# Side-chain replacements in a nanobody against a Nif11 domain-containing protein

The starting design was a 125-residue nanobody modelled against a largely helical site on a Nif11 domain-containing protein from Desulfovibrionaceae.

Target sequence: MSIDDALAYMKRMREDPAFRTQVQALHDGDDQDAAWAFVKEQGYEFNFSEFLQAQQEDMESLTLATPQ

Starting nanobody: QVQLVESGGGVVQPGRSLRLSCAASGSDFIINVMGWYRQAPGKQRELVASIIVAFGSTNYADSVKGRFTISRDNSKNTMYLQMNSLKPEDTAVYYCYASASSSGELGWLLPEDYWGQGTQVTVSS

Predicted starting complex, target first:
Amino acid sequence: MSIDDALAYMKRMREDPAFRTQVQALHDGDDQDAAWAFVKEQGYEFNFSEFLQAQQEDMESLTLATPQ
Amino acid sequence: QVQLVESGGGVVQPGRSLRLSCAASGSDFIINVMGWYRQAPGKQRELVASIIVAFGSTNYADSVKGRFTISRDNSKNTMYLQMNSLKPEDTAVYYCYASASSSGELGWLLPEDYWGQGTQVTVSS
């Protein structure tokens, strides 16, 4: 649906460990689409191209990450 | 897991050029985006250049536009930063960054951040 939704998803994944854990668990399960369905149910709609563009934009926020 | 190894840093005079390399290695990964950051003493780390691997789309900090070029050799999982017309203000530790995920279907929803060890670039007369 939008790059903004992809950015919101990335922010949630960073700031909400329970959300990240649930997405990971669904991805690791038997149903390959479960994680994606859950992400859409949470209100985040985007495609692969929008996700990649959002990732490039999100790099601006990585100024405080400590290498190593 | 992905490992990033930088090379190509050094000490050069103003106006000269350097080319940084960042080699990515590991198993079962797809790199989504890559880029270079730099951090000068006493300053916050800043994004210098980025590339979307699948599209080849690049972005640059205003301070380096026209002087630096990011590129990638897809066959080698290696990213480069060509730095021309170097200035003393470019002095910093340069870090390679990649966002990568597993190669499985829909793995891209769960990318992880990877950082290199850093390589020092010093521009001094």

The nanobody's CDR3 loop lay against a hydrophobic surface including target Trp36, Phe46, Phe48 and Phe51. CDR1, CDR2 and several framework residues met the helical stretch from target Ser49 to Leu62. Numbering is sequential along each chain, not by an antibody scheme.

All structures and binding effects were computed, and none was tested experimentally. Each round made replacements in the best binder so far, the incumbent, and was compared with it.

## 1. Binder positions 55 and 105

Changing phenylalanine 55 to tyrosine and glutamate 105 to proline made predicted binding stronger, and both were carried forward. Tyr55 kept the contacts with target Ser49 and Leu52. Where glutamate had only grazed the target, Pro105 rested against Gln32 and formed a backbone hydrogen bond to His27. Binder Pro111 gained a backbone bond to target Arg20. Proline may have steadied CDR3, though neither replacement was tested alone.

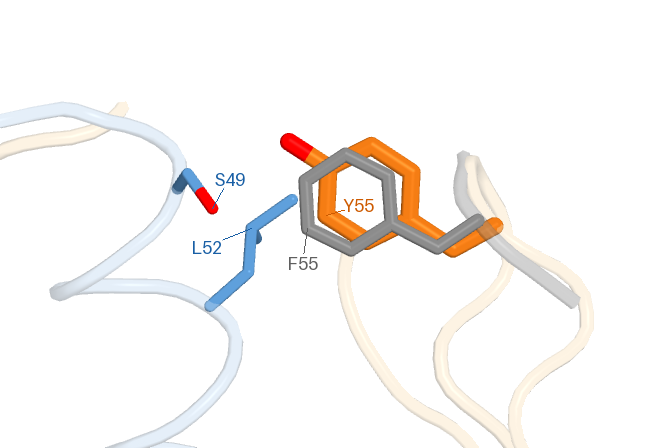
Phenylalanine 55 to tyrosine beside target Ser49 and Leu52, with the old side chain gray, the new one orange and target residues blue. In every panel, a dashed line is a polar contact in that particular model; only those that persist from model to model count as bonds in the text.

## 2. Binder positions 35 and 50

Replacing glycine 35 with phenylalanine and serine 50 with threonine was predicted to impair binding. Phe35 reached target Gln56, Met59 and Leu62, and Thr50 still hydrogen-bonded to Gln56. However, binder positions 33, 37 and 50 lost Met59, and binder Trp115 lost Leu62, suggesting that added bulk displaced existing contacts.

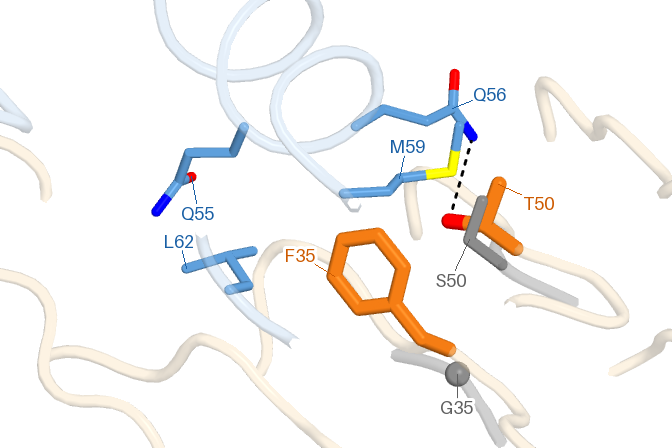
Glycine 35 to phenylalanine and serine 50 to threonine, with target Gln56, Met59 and Leu62.

## 3. Binder position 110

With leucine 110 changed to asparagine, the design scored below the incumbent. Leucine had touched target Met13, Val23, Gln24 and His27, whereas asparagine retained only Gln24. A polar amide was probably a poor match for this partly hydrophobic patch.

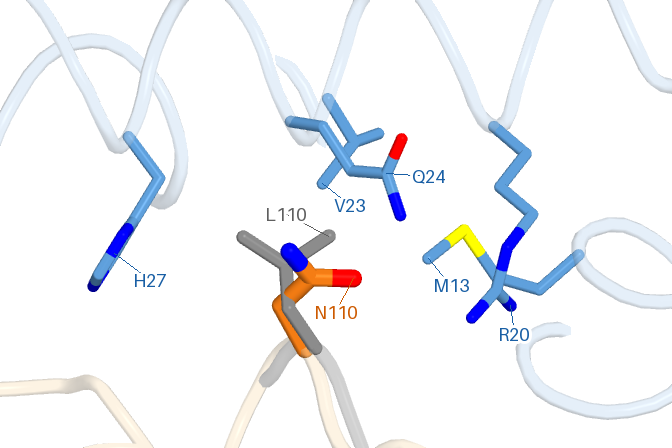
Leucine 110 to asparagine, with target Met13, Val23, Gln24 and His27.

## 4. Binder positions 57 and 110

Serine 57 to tyrosine, together with leucine 110 to arginine, made predicted binding much weaker. Tyr57 preserved the backbone bond to target Gln56. Arg110 hydrogen-bonded to target His27 but lost Met13, and binder Pro111 lost its bond to target Arg20. A charge may have been unwelcome in leucine's place, although the tyrosine could also have contributed.

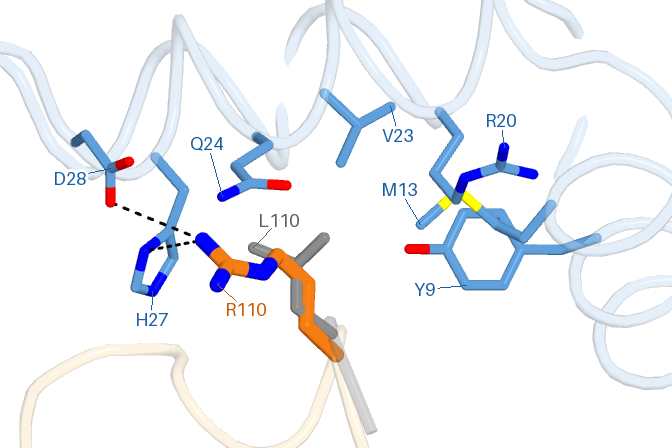
Leucine 110 to arginine, with target Met13, Arg20, Val23, Gln24 and His27.

## 5. Binder position 108

The tryptophan 108 to leucine variant was predicted to bind more weakly. Tryptophan had met target Phe46, Phe48 and Phe51, but leucine reached only Phe48. Binder Pro105 and Pro111 also lost their backbone bonds to the target. A flat ring probably suited this aromatic cluster better than a branched side chain.

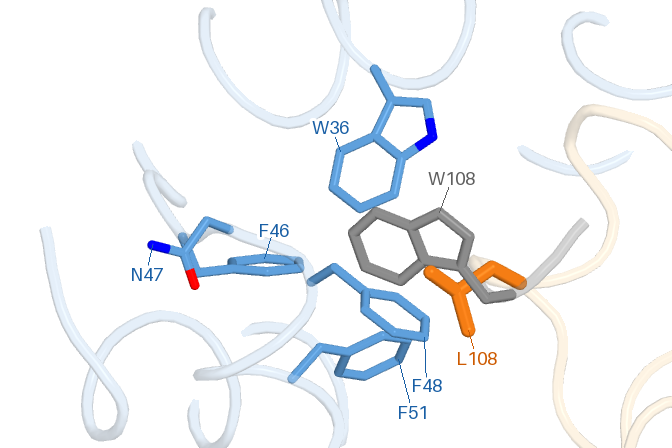
Tryptophan 108 to leucine, with target Phe46, Phe48 and Phe51.

## 6. Binder positions 50 and 59

Predicted binding was weaker after changing serine 50 to aspartate and asparagine 59 to glutamine. Asp50 kept serine's contacts with target Gln56 and Met59, and Gln59 added a bond to the Gln56 backbone. Binder Ile52 and Trp115 lost target Gln53 and Leu62, respectively. Partly burying a carboxylate may have outweighed the new bond.

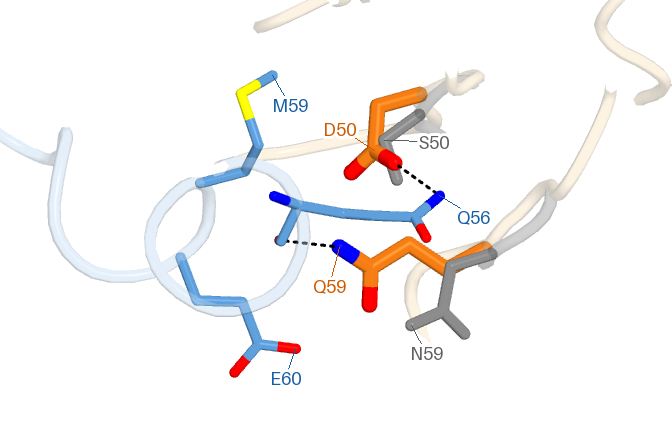
Serine 50 to aspartate and asparagine 59 to glutamine, with target Gln56, Met59 and Glu60.

## 7. Binder position 50

Serine 50 to glycine scored below the incumbent. Removing the side chain eliminated its hydrogen bond to target Gln56 and most of its contact with Met59. Binder Asn59 picked up a bond to Gln56, but binder Ser57 lost its own. Serine's small, neutral hydroxyl seemed well matched to this spot.

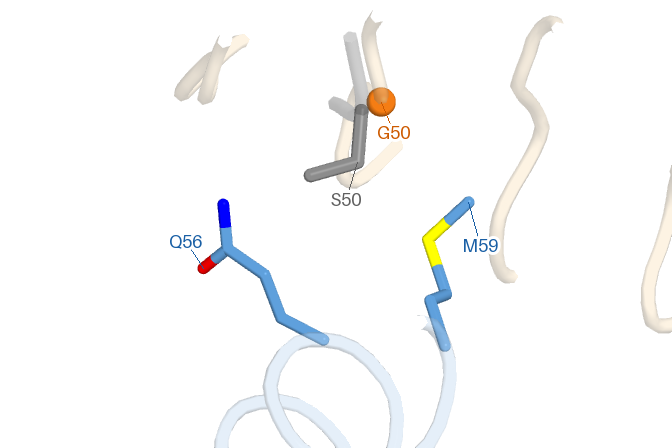
Serine 50 to glycine, with target Gln56 and Met59.

## 8. Binder positions 34 and 99

Changing methionine 34 to serine and serine 99 to threonine left predicted binding about the same, and the incumbent stayed. Position 34 hardly reached target Met59 in either form, while threonine preserved the hydrogen bond to target Gln55. Binder Pro111 traded its bond to target Arg20 for contact with Gln55.

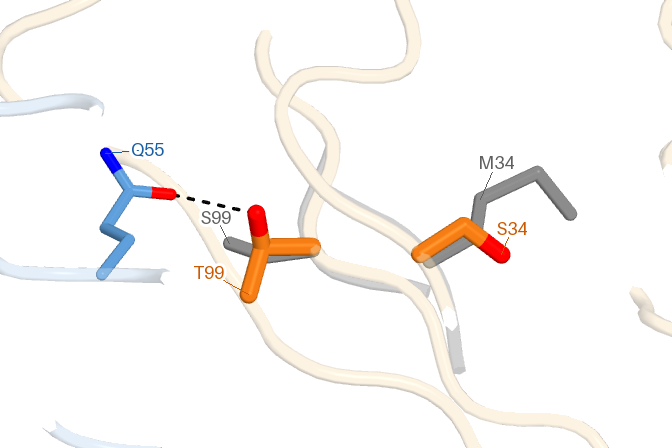
Methionine 34 to serine and serine 99 to threonine, with target Gln55.

## 9. Binder positions 57 and 59

Serine 57 to threonine with asparagine 59 to glutamine scored level with the incumbent and was not retained. Position 57 bonded to target Gln56 through its backbone, which threonine left intact. The longer Gln59 lay more closely against Gln56 without evident benefit.

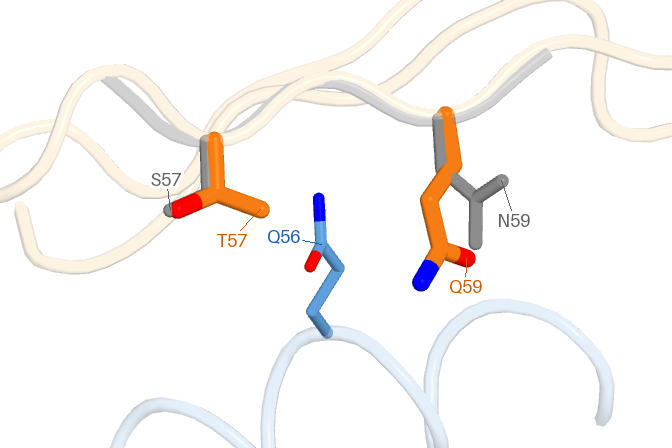
Serine 57 to threonine and asparagine 59 to glutamine, with target Gln56.

## 10. Binder position 111

Replacing proline 111 with valine was predicted to impair binding. Valine still touched target Phe51, but the backbone bond to Arg20 disappeared. Binder Pro105 and Leu106 also lost their interactions with target His27 and Trp36, respectively. Valine may have given up proline's rigidity without covering additional surface.

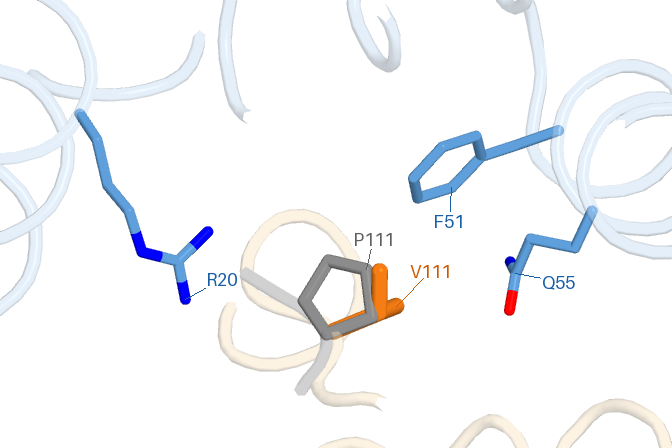
Proline 111 to valine, with target Arg20, Phe51 and Gln55.

## 11. Binder positions 32 and 33

Asparagine 32 to leucine and valine 33 to leucine together produced no clear change in predicted binding, and neither was kept. Leu32 added target Phe48 to the existing Leu52 contact, while Leu33 exchanged target Met59 for Gln56. Binder Pro111 lost its bond to target Arg20, so gains and losses may have cancelled.

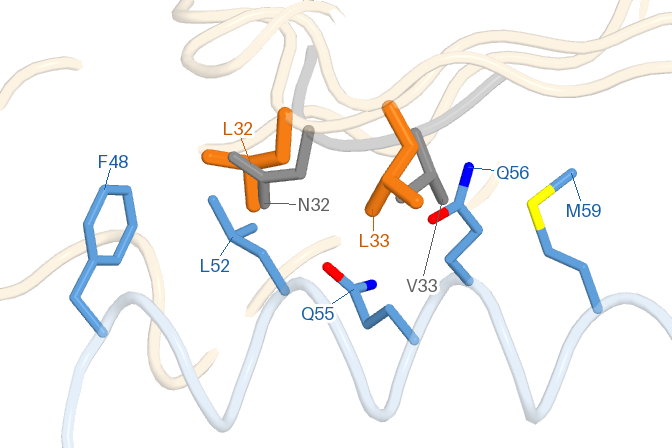
Asparagine 32 to leucine and valine 33 to leucine, with target Phe48, Leu52, Gln55, Gln56 and Met59.

## 12. Binder position 113

The aspartate 113 to tyrosine variant scored on a par with the incumbent, which remained in place. The salt bridge to target Arg14 vanished, and the tyrosine merely brushed target Met10 and Gln55. That charge pair appeared dispensable, perhaps because water competed for it.

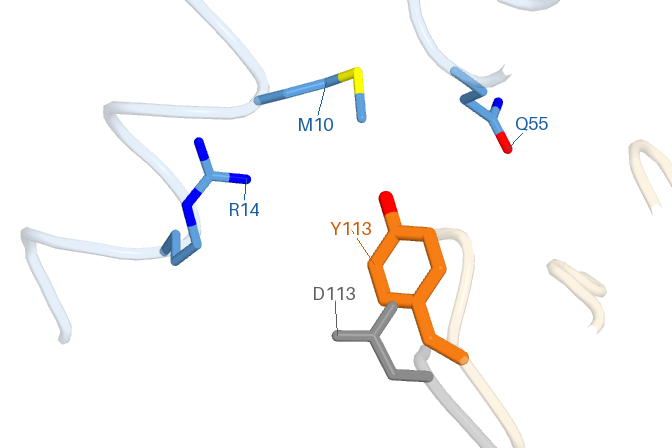
Aspartate 113 to tyrosine, with target Met10, Arg14 and Gln55.

## 13. Binder positions 111 and 113

Changing proline 111 to serine and aspartate 113 to isoleucine weakened predicted binding. Ser111 hydrogen-bonded to target Gln55 but gave up Phe51 and Arg20. Ile113 exchanged the salt bridge for contact with target Met59, which binder Val33 and Leu47 lost. Round 12 made the salt bridge an unlikely sole cause.

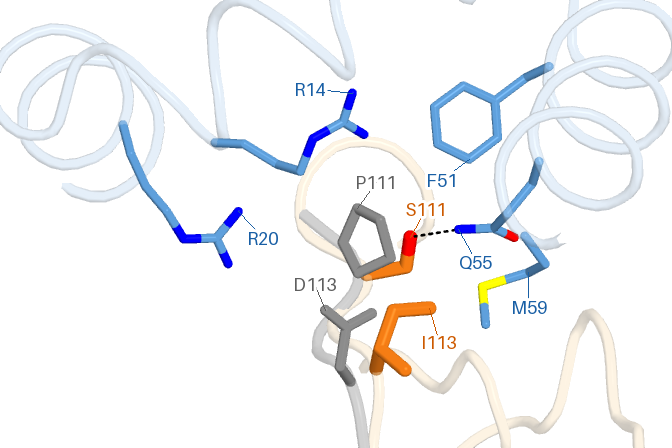
Proline 111 to serine and aspartate 113 to isoleucine, with target Arg14, Arg20, Phe51, Gln55 and Met59.

## 14. Binder position 111

With proline 111 changed to tryptophan, the design was predicted to bind more tightly and became the incumbent. Trp111 kept target Phe51 and the backbone bond to Arg20 while extending to Tyr9, Met10, Met13, Arg14 and Gln55. Its broad indole ring apparently filled an aromatic, methionine-lined space that proline, valine and serine had left open.

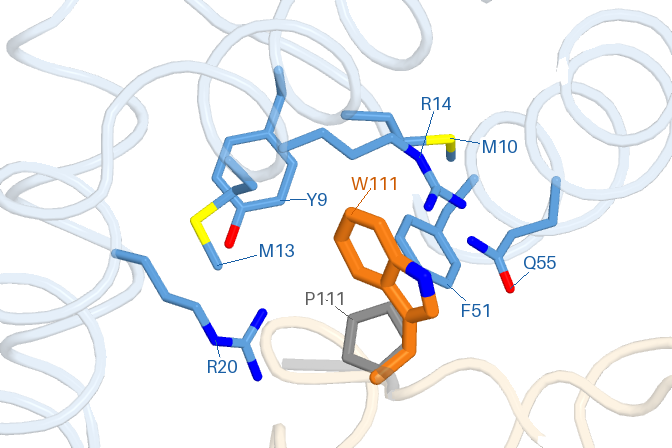
Proline 111 to tryptophan, with target Tyr9, Met10, Met13, Arg14, Arg20, Phe51 and Gln55.

## 15. Binder positions 35 and 107

Glycine 35 to arginine, paired with glycine 107 to serine, scored below the incumbent. Arg35 hydrogen-bonded to the backbone of target Gln55, and Ser107 bonded to target His27. Yet as Arg35 met target Met59, binder Val33 and Tyr37 lost their nonpolar contacts with it. This echoed round 2 and suggested crowding, though position 35 was never changed alone.

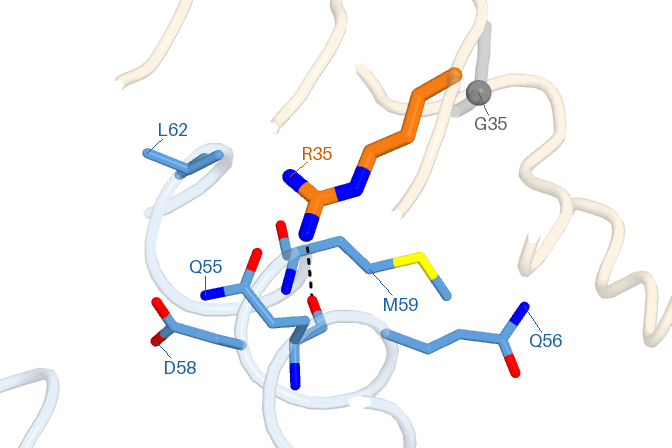
Glycine 35 to arginine, with target Gln55, Gln56, Met59 and Leu62.

## 16. Binder positions 55 and 99

Predicted binding was essentially unchanged by tyrosine 55 to arginine and serine 99 to alanine, so neither was carried forward. Arg55 hydrogen-bonded to target Ser49 but left Leu52. Ala99 touched target Gln55 without serine's hydrogen bond, and binder Asn32 formed one instead, possibly compensating.

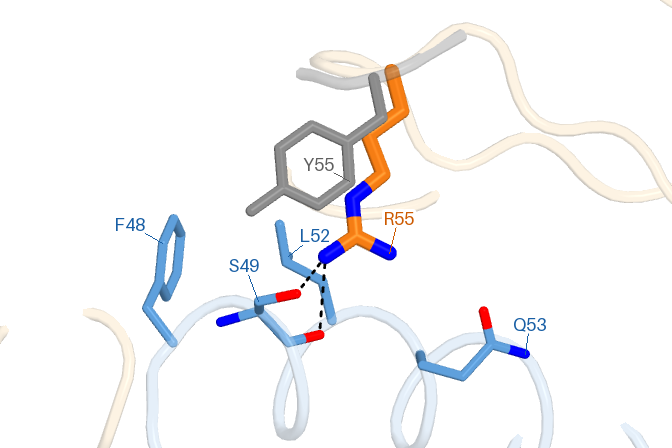
Tyrosine 55 to arginine, with target Ser49 and Leu52.

## 17. Binder positions 32 and 108

Replacing asparagine 32 with tyrosine and tryptophan 108 with phenylalanine was predicted to improve binding, and both joined the incumbent. Tyr32 reached beyond target Leu52 to Phe48 and Phe51. Phe108 kept those phenylalanines but released target Trp36 and Phe46, while binder Leu109 gained target Ala35. The rings may have shared the aromatic patch more effectively, but their contributions could not be separated.

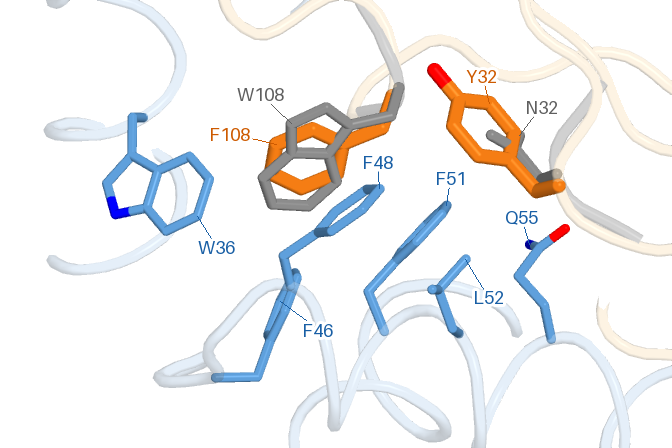
Asparagine 32 to tyrosine and tryptophan 108 to phenylalanine, with target Trp36, Phe46, Phe48, Phe51 and Leu52.

## 18. Binder positions 55 and 111

A variant changing tyrosine 55 to leucine and tryptophan 111 to serine was predicted to bind more weakly. Leu55 kept target Leu52 but lost Ser49, to which tyrosine had hydrogen-bonded in the incumbent. Ser111 offered only a bond to target Gln55 in place of tryptophan's broad contact. Given round 14, losing the indole was the likelier cause.

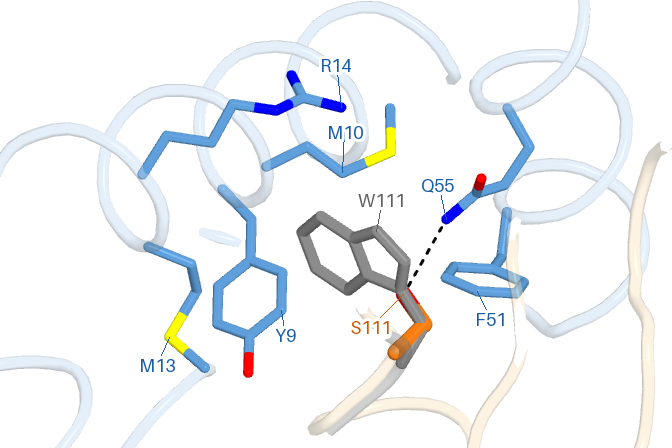
Tryptophan 111 to serine, with target Tyr9, Met10, Met13, Arg14, Phe51 and Gln55.

## 19. Binder position 51

Isoleucine 51 to valine made little difference to predicted binding and was not adopted. Both side chains had only marginal contact with target Gln56, consistent with a minor role. Binder Tyr55 lost some contact with target Ser49 at no apparent cost.

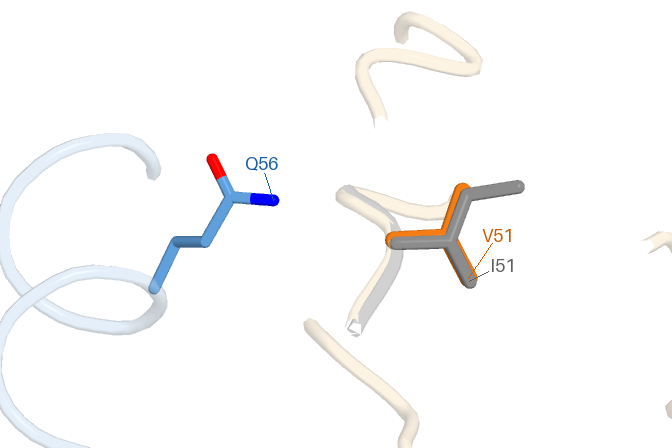
Isoleucine 51 to valine, with target Gln56.

## The best design

The round 17 design was best overall, with a confidently modelled interface and much stronger predicted binding than the start. It carried asparagine 32 to tyrosine, phenylalanine 55 to tyrosine, glutamate 105 to proline, tryptophan 108 to phenylalanine and proline 111 to tryptophan.

Final nanobody: QVQLVESGGGVVQPGRSLRLSCAASGSDFIIYVMGWYRQAPGKQRELVASIIVAYGSTNYADSVKGRFTISRDNSKNTMYLQMNSLKPEDTAVYYCYASASSSGPLGFLLWEDYWGQGTQVTVSS

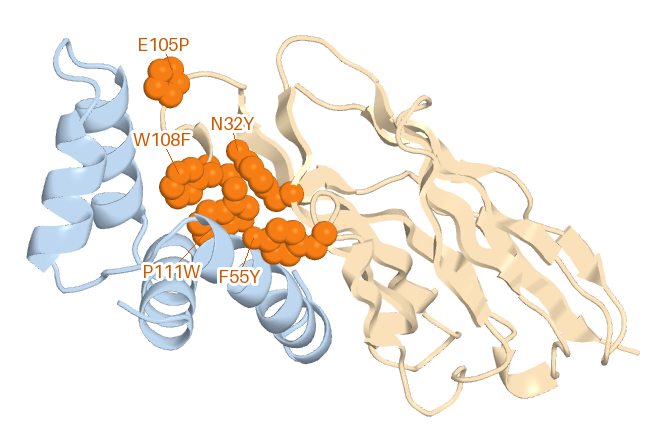
The whole final complex, with the target pale blue, the binder pale orange and side chains differing from the start as orange spheres.

## What the target wanted from a binder

The predictions favored broad coverage of the target's hydrophobic surface. The clearest preferences were tryptophan at binder position 111, against target Tyr9, Met10, Met13 and Phe51, and leucine at 110, beside target Val23, Gln24 and His27. Aromatic rings at binder 32 and 108, facing target Phe48 and Phe51, were favored as a pair, as were binder Tyr55 and Pro105.

Around target Gln56, Met59 and Leu62, the predictions favored keeping binder Ser50 and Gly35 small, leaving room for the contacts of binder Val33, Tyr37 and Trp115. Binder positions 34, 51, 57, 59, 99 and 113 each tolerated some change.

The predictions argued against polar or charged side chains at binder 110, leucine at 108, valine or serine at 111, and bulk at 35, though some of this evidence came only from paired replacements. New hydrogen bonds did not rescue designs that gave up hydrophobic contact.